Mutations in a nanobody modelled against a dihydroneopterin aldolase/epimerase domain

The starting design is a 123-residue nanobody (VHH) that sits with all three CDR loops against a largely helical face of its target, a dihydroneopterin aldolase/epimerase domain-containing protein from a Cytophagales bacterium. The structures and binding effects described here are model predictions, and experiments might show otherwise.

Target sequence: MEKFTVSLNGIELYGYHGLYPGEKELGSKYKIELSFDFVPTKKSELNLEDTIDYKKAYDIVVSVFEVPTLLLENICISTATKLKKAFPNAISIHVSVSKLSPPLGGICEAAKVQYTLK

Starting nanobody sequence: QVQLQESGGGLVQAGGSLRLSCAASERIDSFRKMGWFRQAPGREREFLAQIHLSFDDPYYAESVKDRTTISRDNAKNTVYLEMNNLNADDTGIYFCAAKVSYSNIRAGYFDYWGQGTQVTVSS

Backbone model:
């Protein structure tokens, strides 16, 4: 079966999410990755409505990040839900959110949550 | 540098409606979002409505959502605010705002502001 996979890799945003004291005030760096699978509706030259609009996808992620959220899982769910609404022809949407240098009291590169919506 | 110009203010009778326009000096289809705020005398500026311009996601303050509509016309580089069933508490200066950049993504943060337009509701 033919399919396209469109990915936005390495989106970096600063956000004010989390459960710990100070995270709401100081914020953290996050790395977001998106992946979309879709089947082309035609084999000729595609138009913007036939694929994933990268700008729209990016702006959706930013809009979710504007809202301070306690759990990374909920950021993933909200992002995937909005992406599916914007791109209903996607047969799957994968969202990965990593909080970089999480405040665990020791050295840890990232706390990561991944979510797939079909 | 984006410039925003509000219009459509003035005197309105209680129970009436207003329709404000905000014309941008640049194409709004490249902006992240635009919004409307108001400020009554002696009060802090109050968020009313915003719309995300890439994916048409309008959002309204709870206090006004039942009587307010935000919309846009990309061809005219203009965003509109319509509000019905006005009362004296709706009197104030109404400001248009735009968010173009990806810096400082806290909710309610906007890069550019218009000068405002006065709306006065009389009984």
């Amino acid at each position: 079966m033919e399919k396209f996979t469109v990915s936005l890799n390495g989106i970096e945003l600063y956000g004010y999410h989390g459960l710990y004291p100070g995270e709401k005030e100081l914020g953290s760096k996050y790395k977001i990755e998106l992946s979309f699978d879709f089947v082309p509706t035609k084999k000729s030259e595609l138009n913007l409505e036939d694929t994933i609009d990268y700008k729209k996808a990016y702006d959706i992620v930013v809009s979710v990040f504007e809202v301070p959220t306690l759990l990374l899982e909920n950021i993933c769910i909200s992002t995937a839900t909005k992406l599916k609404k914007a791109f209903p022809n996607a047969i799957s949407i994968h969202v990965s959110v990593s909080k970089l240098s999480p405040p665990l009291g020791g050295i840890c590169e990232a706390a990561k949550v991944q979510y797939t919506l079909k | 540098q984006v410039q925003l110009q509000e219009s459509g203010g003035g005197l309105v009778q209680a129970g009436g409606s207003l329709r404000l326009s905000c014309a941008a000096s640049e194409r709004i289809d490249s902006f992240r979002k635009m919004g409307w705020f108001r400020q009554a005398p002696g009060r802090e500026r109050e968020f009313l409505a915003q719309i995300h311009l890439s994916f048409d996601d309008p959002y309204y303050a709870e206090s006004v959502k039942d009587r307010t509509t935000i919309s846009r016309d990309n061809a005219k580089n203009t965003v509109y605010l319509e509000m019905n069933n006005l009362n004296a508490d709706d009197t104030g200066i109404y400001f248009c705002a735009a968010k173009v950049s990806y810096s400082n993504i806290r909710a309610g943060y906007f890069d550019y502001w218009g000068q405002g337009t006065q709306v006065t509701v009389s009984s």

Residues are numbered sequentially along each chain, without an antibody numbering scheme. In CDR1, Arg32 rests on target Val62 and, like Lys33, forms a salt bridge with target Glu66. In CDR2, His52 lies against target Ser63, Ser54 hydrogen-bonds to target Asp59, Phe55 covers target Lys56, Asp59, Ile60 and Ser63, and Asp57 pairs with target Lys82. In CDR3, Tyr102 hydrogen-bonds to target Lys55 and Asp59 while lying along Tyr58, Asp59 and Val62. Ile105 meets target Phe65, and Arg106 reaches target Tyr16 and the backbone of Lys24.

All mutations are in the nanobody. Each mutant is made from, and compared with, the current lead, which is initially the starting design.

With Arg32 to Leu in CDR1 and Asp57 to Lys in CDR2, predicted binding is much weaker. The model cannot place this mutant reliably. Leucine cannot keep the salt bridge to target Glu66, and lysine puts a positive charge where aspartate paired with target Lys82. Either change could be responsible.

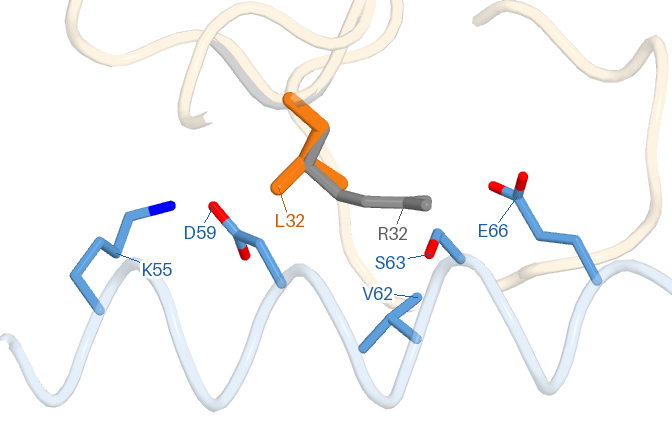
Arg32 to Leu, overlaid on the starting pose near target Asp59, Val62 and Glu66, with the old side chain gray, the new one orange and target residues blue. Throughout, dashed lines are the polar contacts of just the one model drawn; the text goes by what most predictions agree on, which may be fewer bonds.

The combination of His52 to Tyr in CDR2 and Ala107 to Pro in CDR3 is predicted to be beneficial. Tyr52 keeps the contact with target Ser63 and, being longer than histidine, also reaches Glu66 and hydrogen-bonds to it. Ala107 only grazed target Glu66, whereas the proline ring rests against both Glu66 and Pro68 and may stiffen the loop. Both positions gain contacts, so the credit cannot be divided. This mutant becomes the current lead.

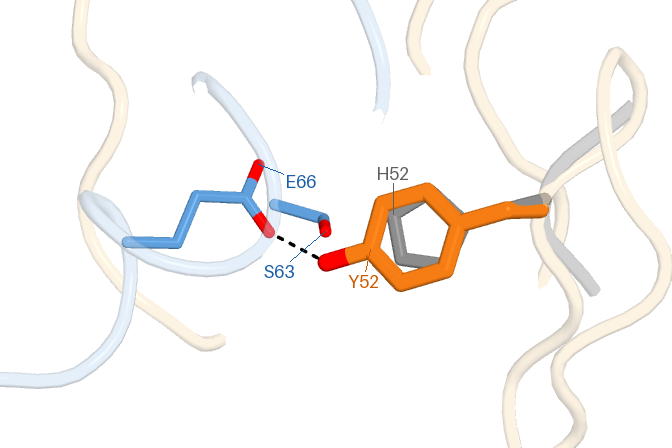
His52 to Tyr beside target Ser63 and Glu66.

Changing Tyr52 to Arg and Phe55 to Trp, both in CDR2, is predicted to be very harmful. No dependable binding arrangement emerges. Although arginine could in principle pair with target Glu66, it lacks the ring that lay against Ser63. Tryptophan may fit poorly where phenylalanine covered target Lys56, Asp59 and Ile60.

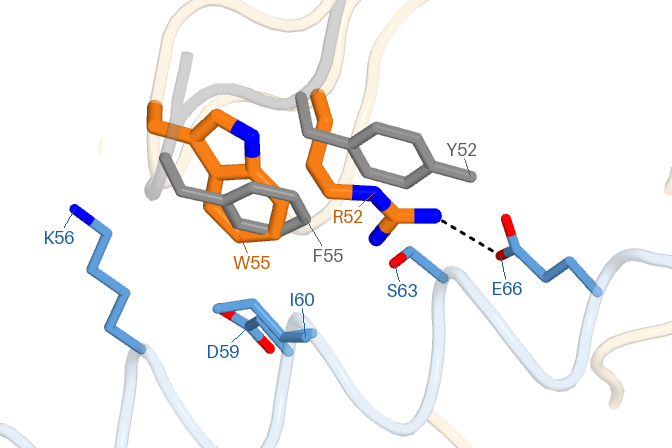
Phe55 to Trp and Tyr52 to Arg with target Lys56, Asp59, Ile60, Ser63 and Glu66.

Predicted affinity is lower with Ser54 to Arg in CDR2 and Ile105 to Ser in CDR3. Arg54 replaces the hydrogen bond to target Asp59 with a salt bridge, but brings its charge close to target Lys55. Ser105 gives up isoleucine's nonpolar contacts with target Leu13 and Val62 for a hydrogen bond to the backbone of Tyr14. Elsewhere, Arg106 gains a hydrogen bond to the backbone of target Glu25, and Tyr52 fits less closely against target Glu66. The new polar contacts apparently do not repay the repulsion and lost packing.

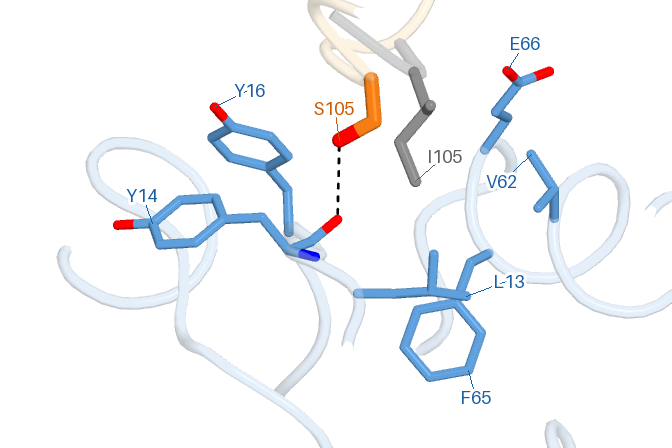
Ile105 to Ser among target Leu13, Tyr14, Val62 and Phe65.

Tyr52 to Arg, this time with Arg106 to Asn in CDR3, is predicted to be strongly deleterious, and the nanobody's position becomes uncertain. Arg106 lay against target Tyr16 and hydrogen-bonded to it, which the shorter asparagine may be unable to do. Both mutants carrying Arg52 fare badly, hinting that charge is no substitute for tyrosine beside target Glu66, though each has a second mutation.

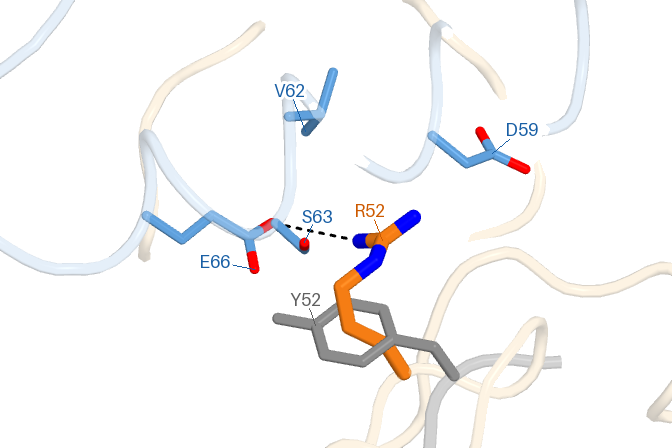
Tyr52 to Arg near target Asp59, Val62, Ser63 and Glu66.

For Lys33 to Arg in CDR1 together with Arg106 to Val, predicted binding is far weaker. The model settles on no clear complex. Arginine retains the charge that Lys33 offered target Glu66, whereas valine has neither the reach nor the hydrogen-bonding groups that Arg106 offered target Tyr16. Chemically, position 106 is the likelier cause.

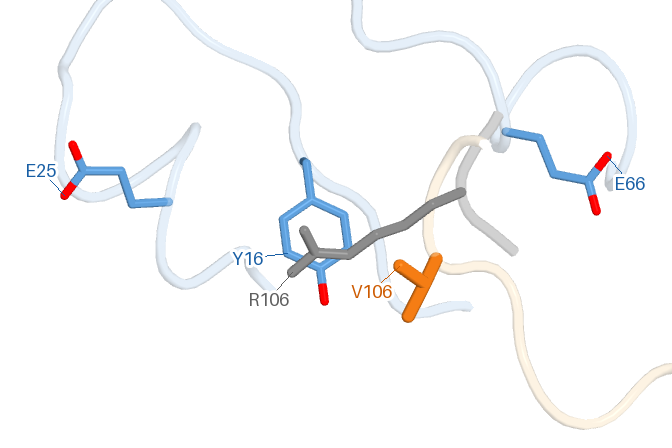
Arg106 to Val with target Tyr16, Glu25 and Glu66.

Swapping the basic residues of CDR1, Arg32 to Lys and Lys33 to Arg, is predicted to be harmful. Arg33 keeps the salt bridge to target Glu66. Lys32, however, leaves target Val62 and Glu66 to pair with Asp59, close to the like charge of target Lys55. Tyr102 loses its hydrogen bond to that lysine, and Ile105 shifts from target Leu13 to Tyr14. Preserving charge does not preserve the contacts, and the displaced charge plausibly disturbs its neighbours.

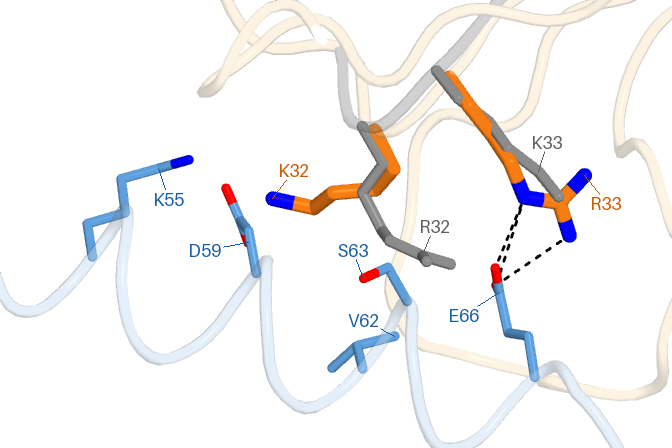
Arg32 to Lys and Lys33 to Arg facing target Lys55, Asp59, Val62 and Glu66.

When Lys33 to Arg is combined with Ile105 to Arg, predicted affinity is lower. Arg33 again pairs with target Glu66, so it is compatible with the binding arrangement. Arg105 only brushes target Leu13, Val62 and Glu66, where isoleucine sat firmly on the first two, and Tyr102 also loses contact with target Val62. A flexible, charged side chain seems a poor match for this hydrophobic patch.

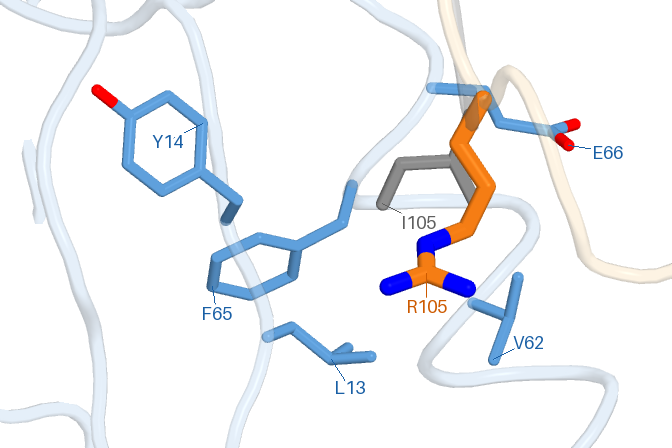
Ile105 to Arg near target Leu13, Val62, Phe65 and Glu66.

Phe55 to Tyr in CDR2 with Tyr102 to Phe in CDR3 is predicted to be highly deleterious. Although the mutations only add one hydroxyl and remove another, the mutant cannot be positioned with any certainty. Phe102 lacks the group that hydrogen-bonded to target Lys55 and Asp59, and Tyr55 adds polarity to a ring that lay against target Ile60. Their separate costs are unknown.

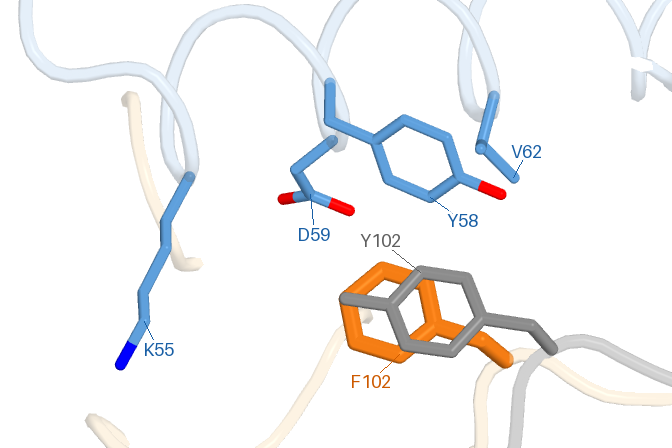
Tyr102 to Phe beside target Lys55, Tyr58, Asp59 and Val62.

Predicted binding is weaker for Asp57 to Gly in CDR2 plus Asn104 to Arg in CDR3. Glycine removes the salt bridge to target Lys82 and may loosen the loop, while position 104 makes no lasting contact with the target as either residue. Tyr52 also sits less closely against target Glu66. The lost charge pair is the simplest explanation.

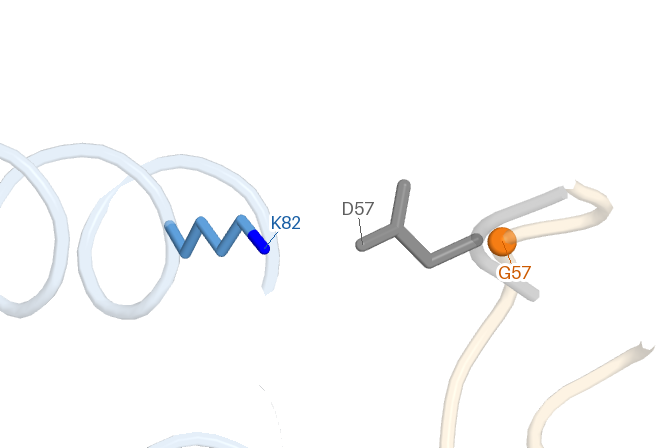
Asp57 to Gly opposite target Lys82.

The mutant carrying Phe55 to Gln and Ile105 to Tyr has much lower predicted affinity. Its placement is unresolved. Glutamine puts a polar amide in place of the ring over target Lys56, Asp59 and Ile60, and tyrosine may be too bulky for the space by target Leu13 and Val62.

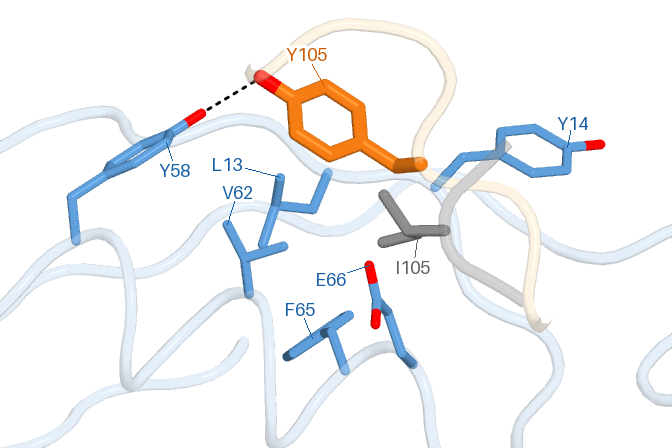
Ile105 to Tyr among target Leu13, Tyr58, Val62 and Phe65.

Introducing valine at the same positions, Phe55 to Val and Ile105 to Val, is predicted to be very harmful. Again no trustworthy complex results. Both side chains remain hydrophobic but shrink, so they may fall short of target Ile60 and Leu13, respectively. Hydrophobic character alone appears insufficient at one or both sites.

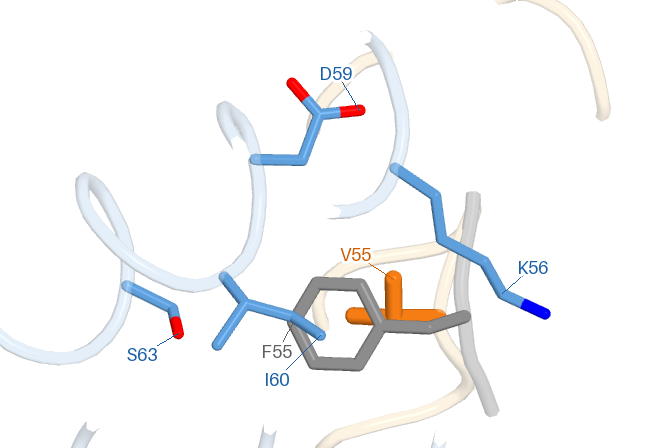
Phe55 to Val near target Lys56, Asp59, Ile60 and Ser63.

With Ser54 to Phe and Tyr102 to Pro, predicted binding is far weaker, and the model finds no convincing fit. Both original residues hydrogen-bonded to target Asp59, and neither new side chain can. Proline also removes the aromatic ring that lay along target Tyr58 and Val62, and it could reshape CDR3.

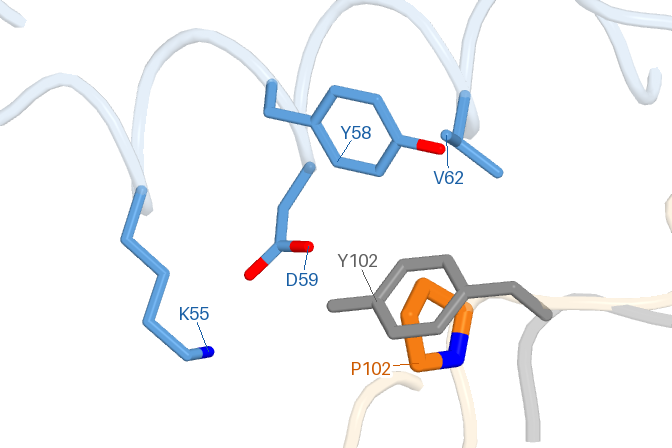
Tyr102 to Pro with target Lys55, Tyr58, Asp59 and Val62.

Leu53 to Trp and Phe55 to Asn, both in CDR2, are together predicted to be strongly deleterious. The complex is too uncertain to read contacts from. Leu53 had no persistent contact with the target, so tryptophan there might act through the shape of the loop. The small, polar asparagine is unlikely to cover target Lys56, Asp59 and Ile60 as phenylalanine did.

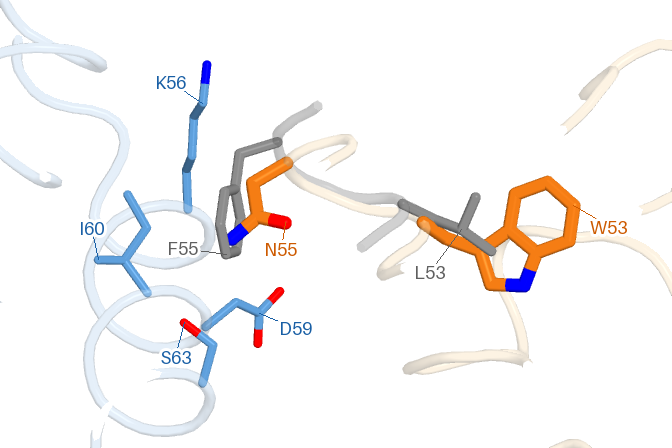
Phe55 to Asn and Leu53 to Trp near target Lys56, Asp59, Ile60 and Ser63.

With Asp29 to Ser and Arg32 to Phe, both in CDR1, predicted affinity is much higher. Phe32 gives up the salt bridge to target Glu66 but spreads across Asp59, Val62, Ser63 and Glu66, while Lys33 still supplies a charge partner for the glutamate. Ser29 lightly touches target Lys55, where aspartate made no lasting contact. Tyr52 fits less closely against target Glu66 but keeps its hydrogen bond. The broad contact of the new ring is the likeliest source of the gain, although it is not tested alone. This mutant becomes the current lead, retaining Tyr52 and Pro107.

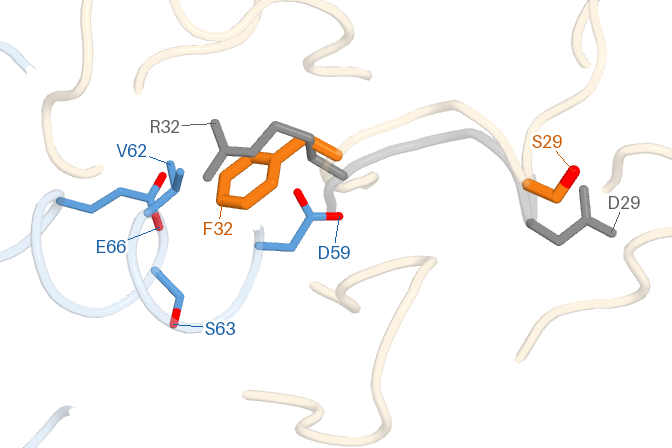
Arg32 to Phe and Asp29 to Ser with target Asp59, Val62, Ser63 and Glu66.

Changing Phe31 to Gly in CDR1 and Phe55 to Gly in CDR2 is predicted to be very harmful. The model no longer places the nanobody reliably. Phe31 only skimmed target Lys55, whereas nanobody Phe55 covered target Lys56, Asp59 and Ile60. Besides removing those contacts, the glycines may make both loops more flexible.

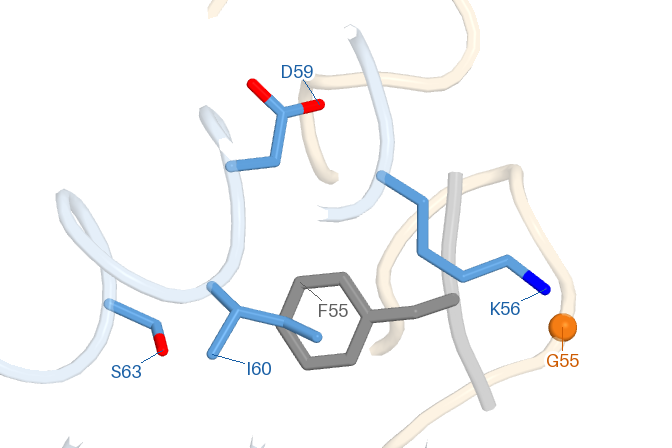
Phe55 to Gly, overlaid on the current lead's pose, with target Lys56, Asp59, Ile60 and Ser63.

For Phe32 to Leu with Tyr52 to Leu, predicted binding is much weaker. Leu32 still meets target Asp59 and Val62 but no longer Ser63 or Glu66. Leu52 lies against target Asp59, Ile60 and Ser63 and cannot hydrogen-bond to Glu66. Phe55 shifts from target Asp59 toward Lys85 and Ala86, and Ile105 loses target Phe65. The aromatic rings seem to provide a reach toward target Glu66 that leucine lacks.

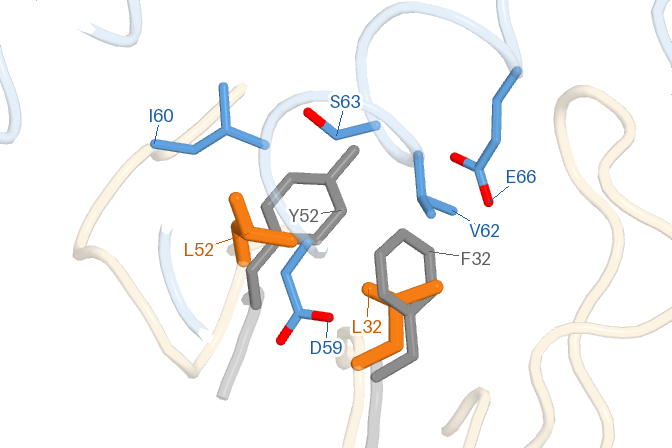
Phe32 to Leu and Tyr52 to Leu against target Asp59, Ile60, Val62, Ser63 and Glu66.

The pairing of Phe31 to Ile and Phe55 to Ala is predicted to be deleterious. Ile31 loses the light contact with target Lys55, and Ala55 only grazes target Ile60. In possible compensation, Ser54 now rests on target Lys56 and Tyr52 closes against target Glu66. The missing ring probably accounts for the loss, but the contacts do not explain why this mutant suffers less than the others altered at position 55.

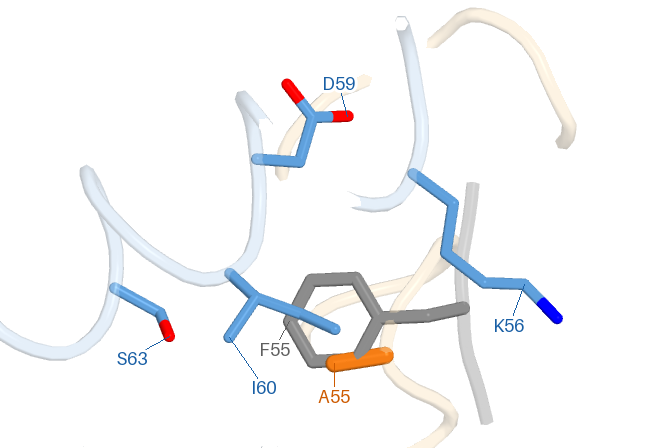
Phe55 to Ala beside target Lys56, Asp59, Ile60 and Ser63.

The best design overall carries Asp29 to Ser, Arg32 to Phe, His52 to Tyr and Ala107 to Pro. Its predicted binding is much stronger than that of the starting design, and the modelled interface is of moderate confidence.

Final nanobody sequence: QVQLQESGGGLVQAGGSLRLSCAASERISSFFKMGWFRQAPGREREFLAQIYLSFDDPYYAESVKDRTTISRDNAKNTVYLEMNNLNADDTGIYFCAAKVSYSNIRPGYFDYWGQGTQVTVSS

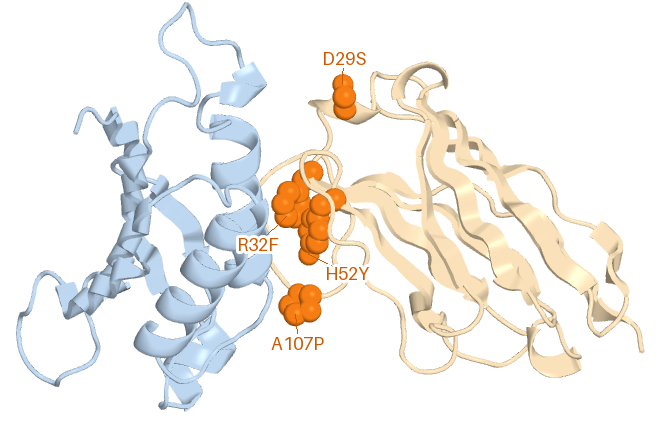
The final complex, with the target pale blue, the nanobody pale orange and side chains that differ from the start as orange spheres.

Because every mutant changes two residues, preferences at single positions are inferences. The predictions favor aromatic rings along the target helix from Lys55 to Glu66: Phe32 across Asp59, Val62, Ser63 and Glu66, Phe55 over Lys56, Asp59 and Ile60, and tyrosines at 52 and 102, whose hydroxyls reach Glu66 and the Lys55 and Asp59 pair, respectively. They also favor a mid-sized hydrophobic residue, Ile105, against target Leu13, Val62 and Phe65, and a compact Pro107 beside target Pro68. Around this core, the favored polar partners are Lys33 for target Glu66, a small Ser54 for target Asp59, an acidic Asp57 for target Lys82 and a long Arg106 for target Tyr16. The predictions disfavor replacing the interface aromatics, even with close relatives, making position 105 polar or changing its size, shortening Arg106, removing the acid at 57, and bringing positive charge to target Asp59, where it also meets target Lys55.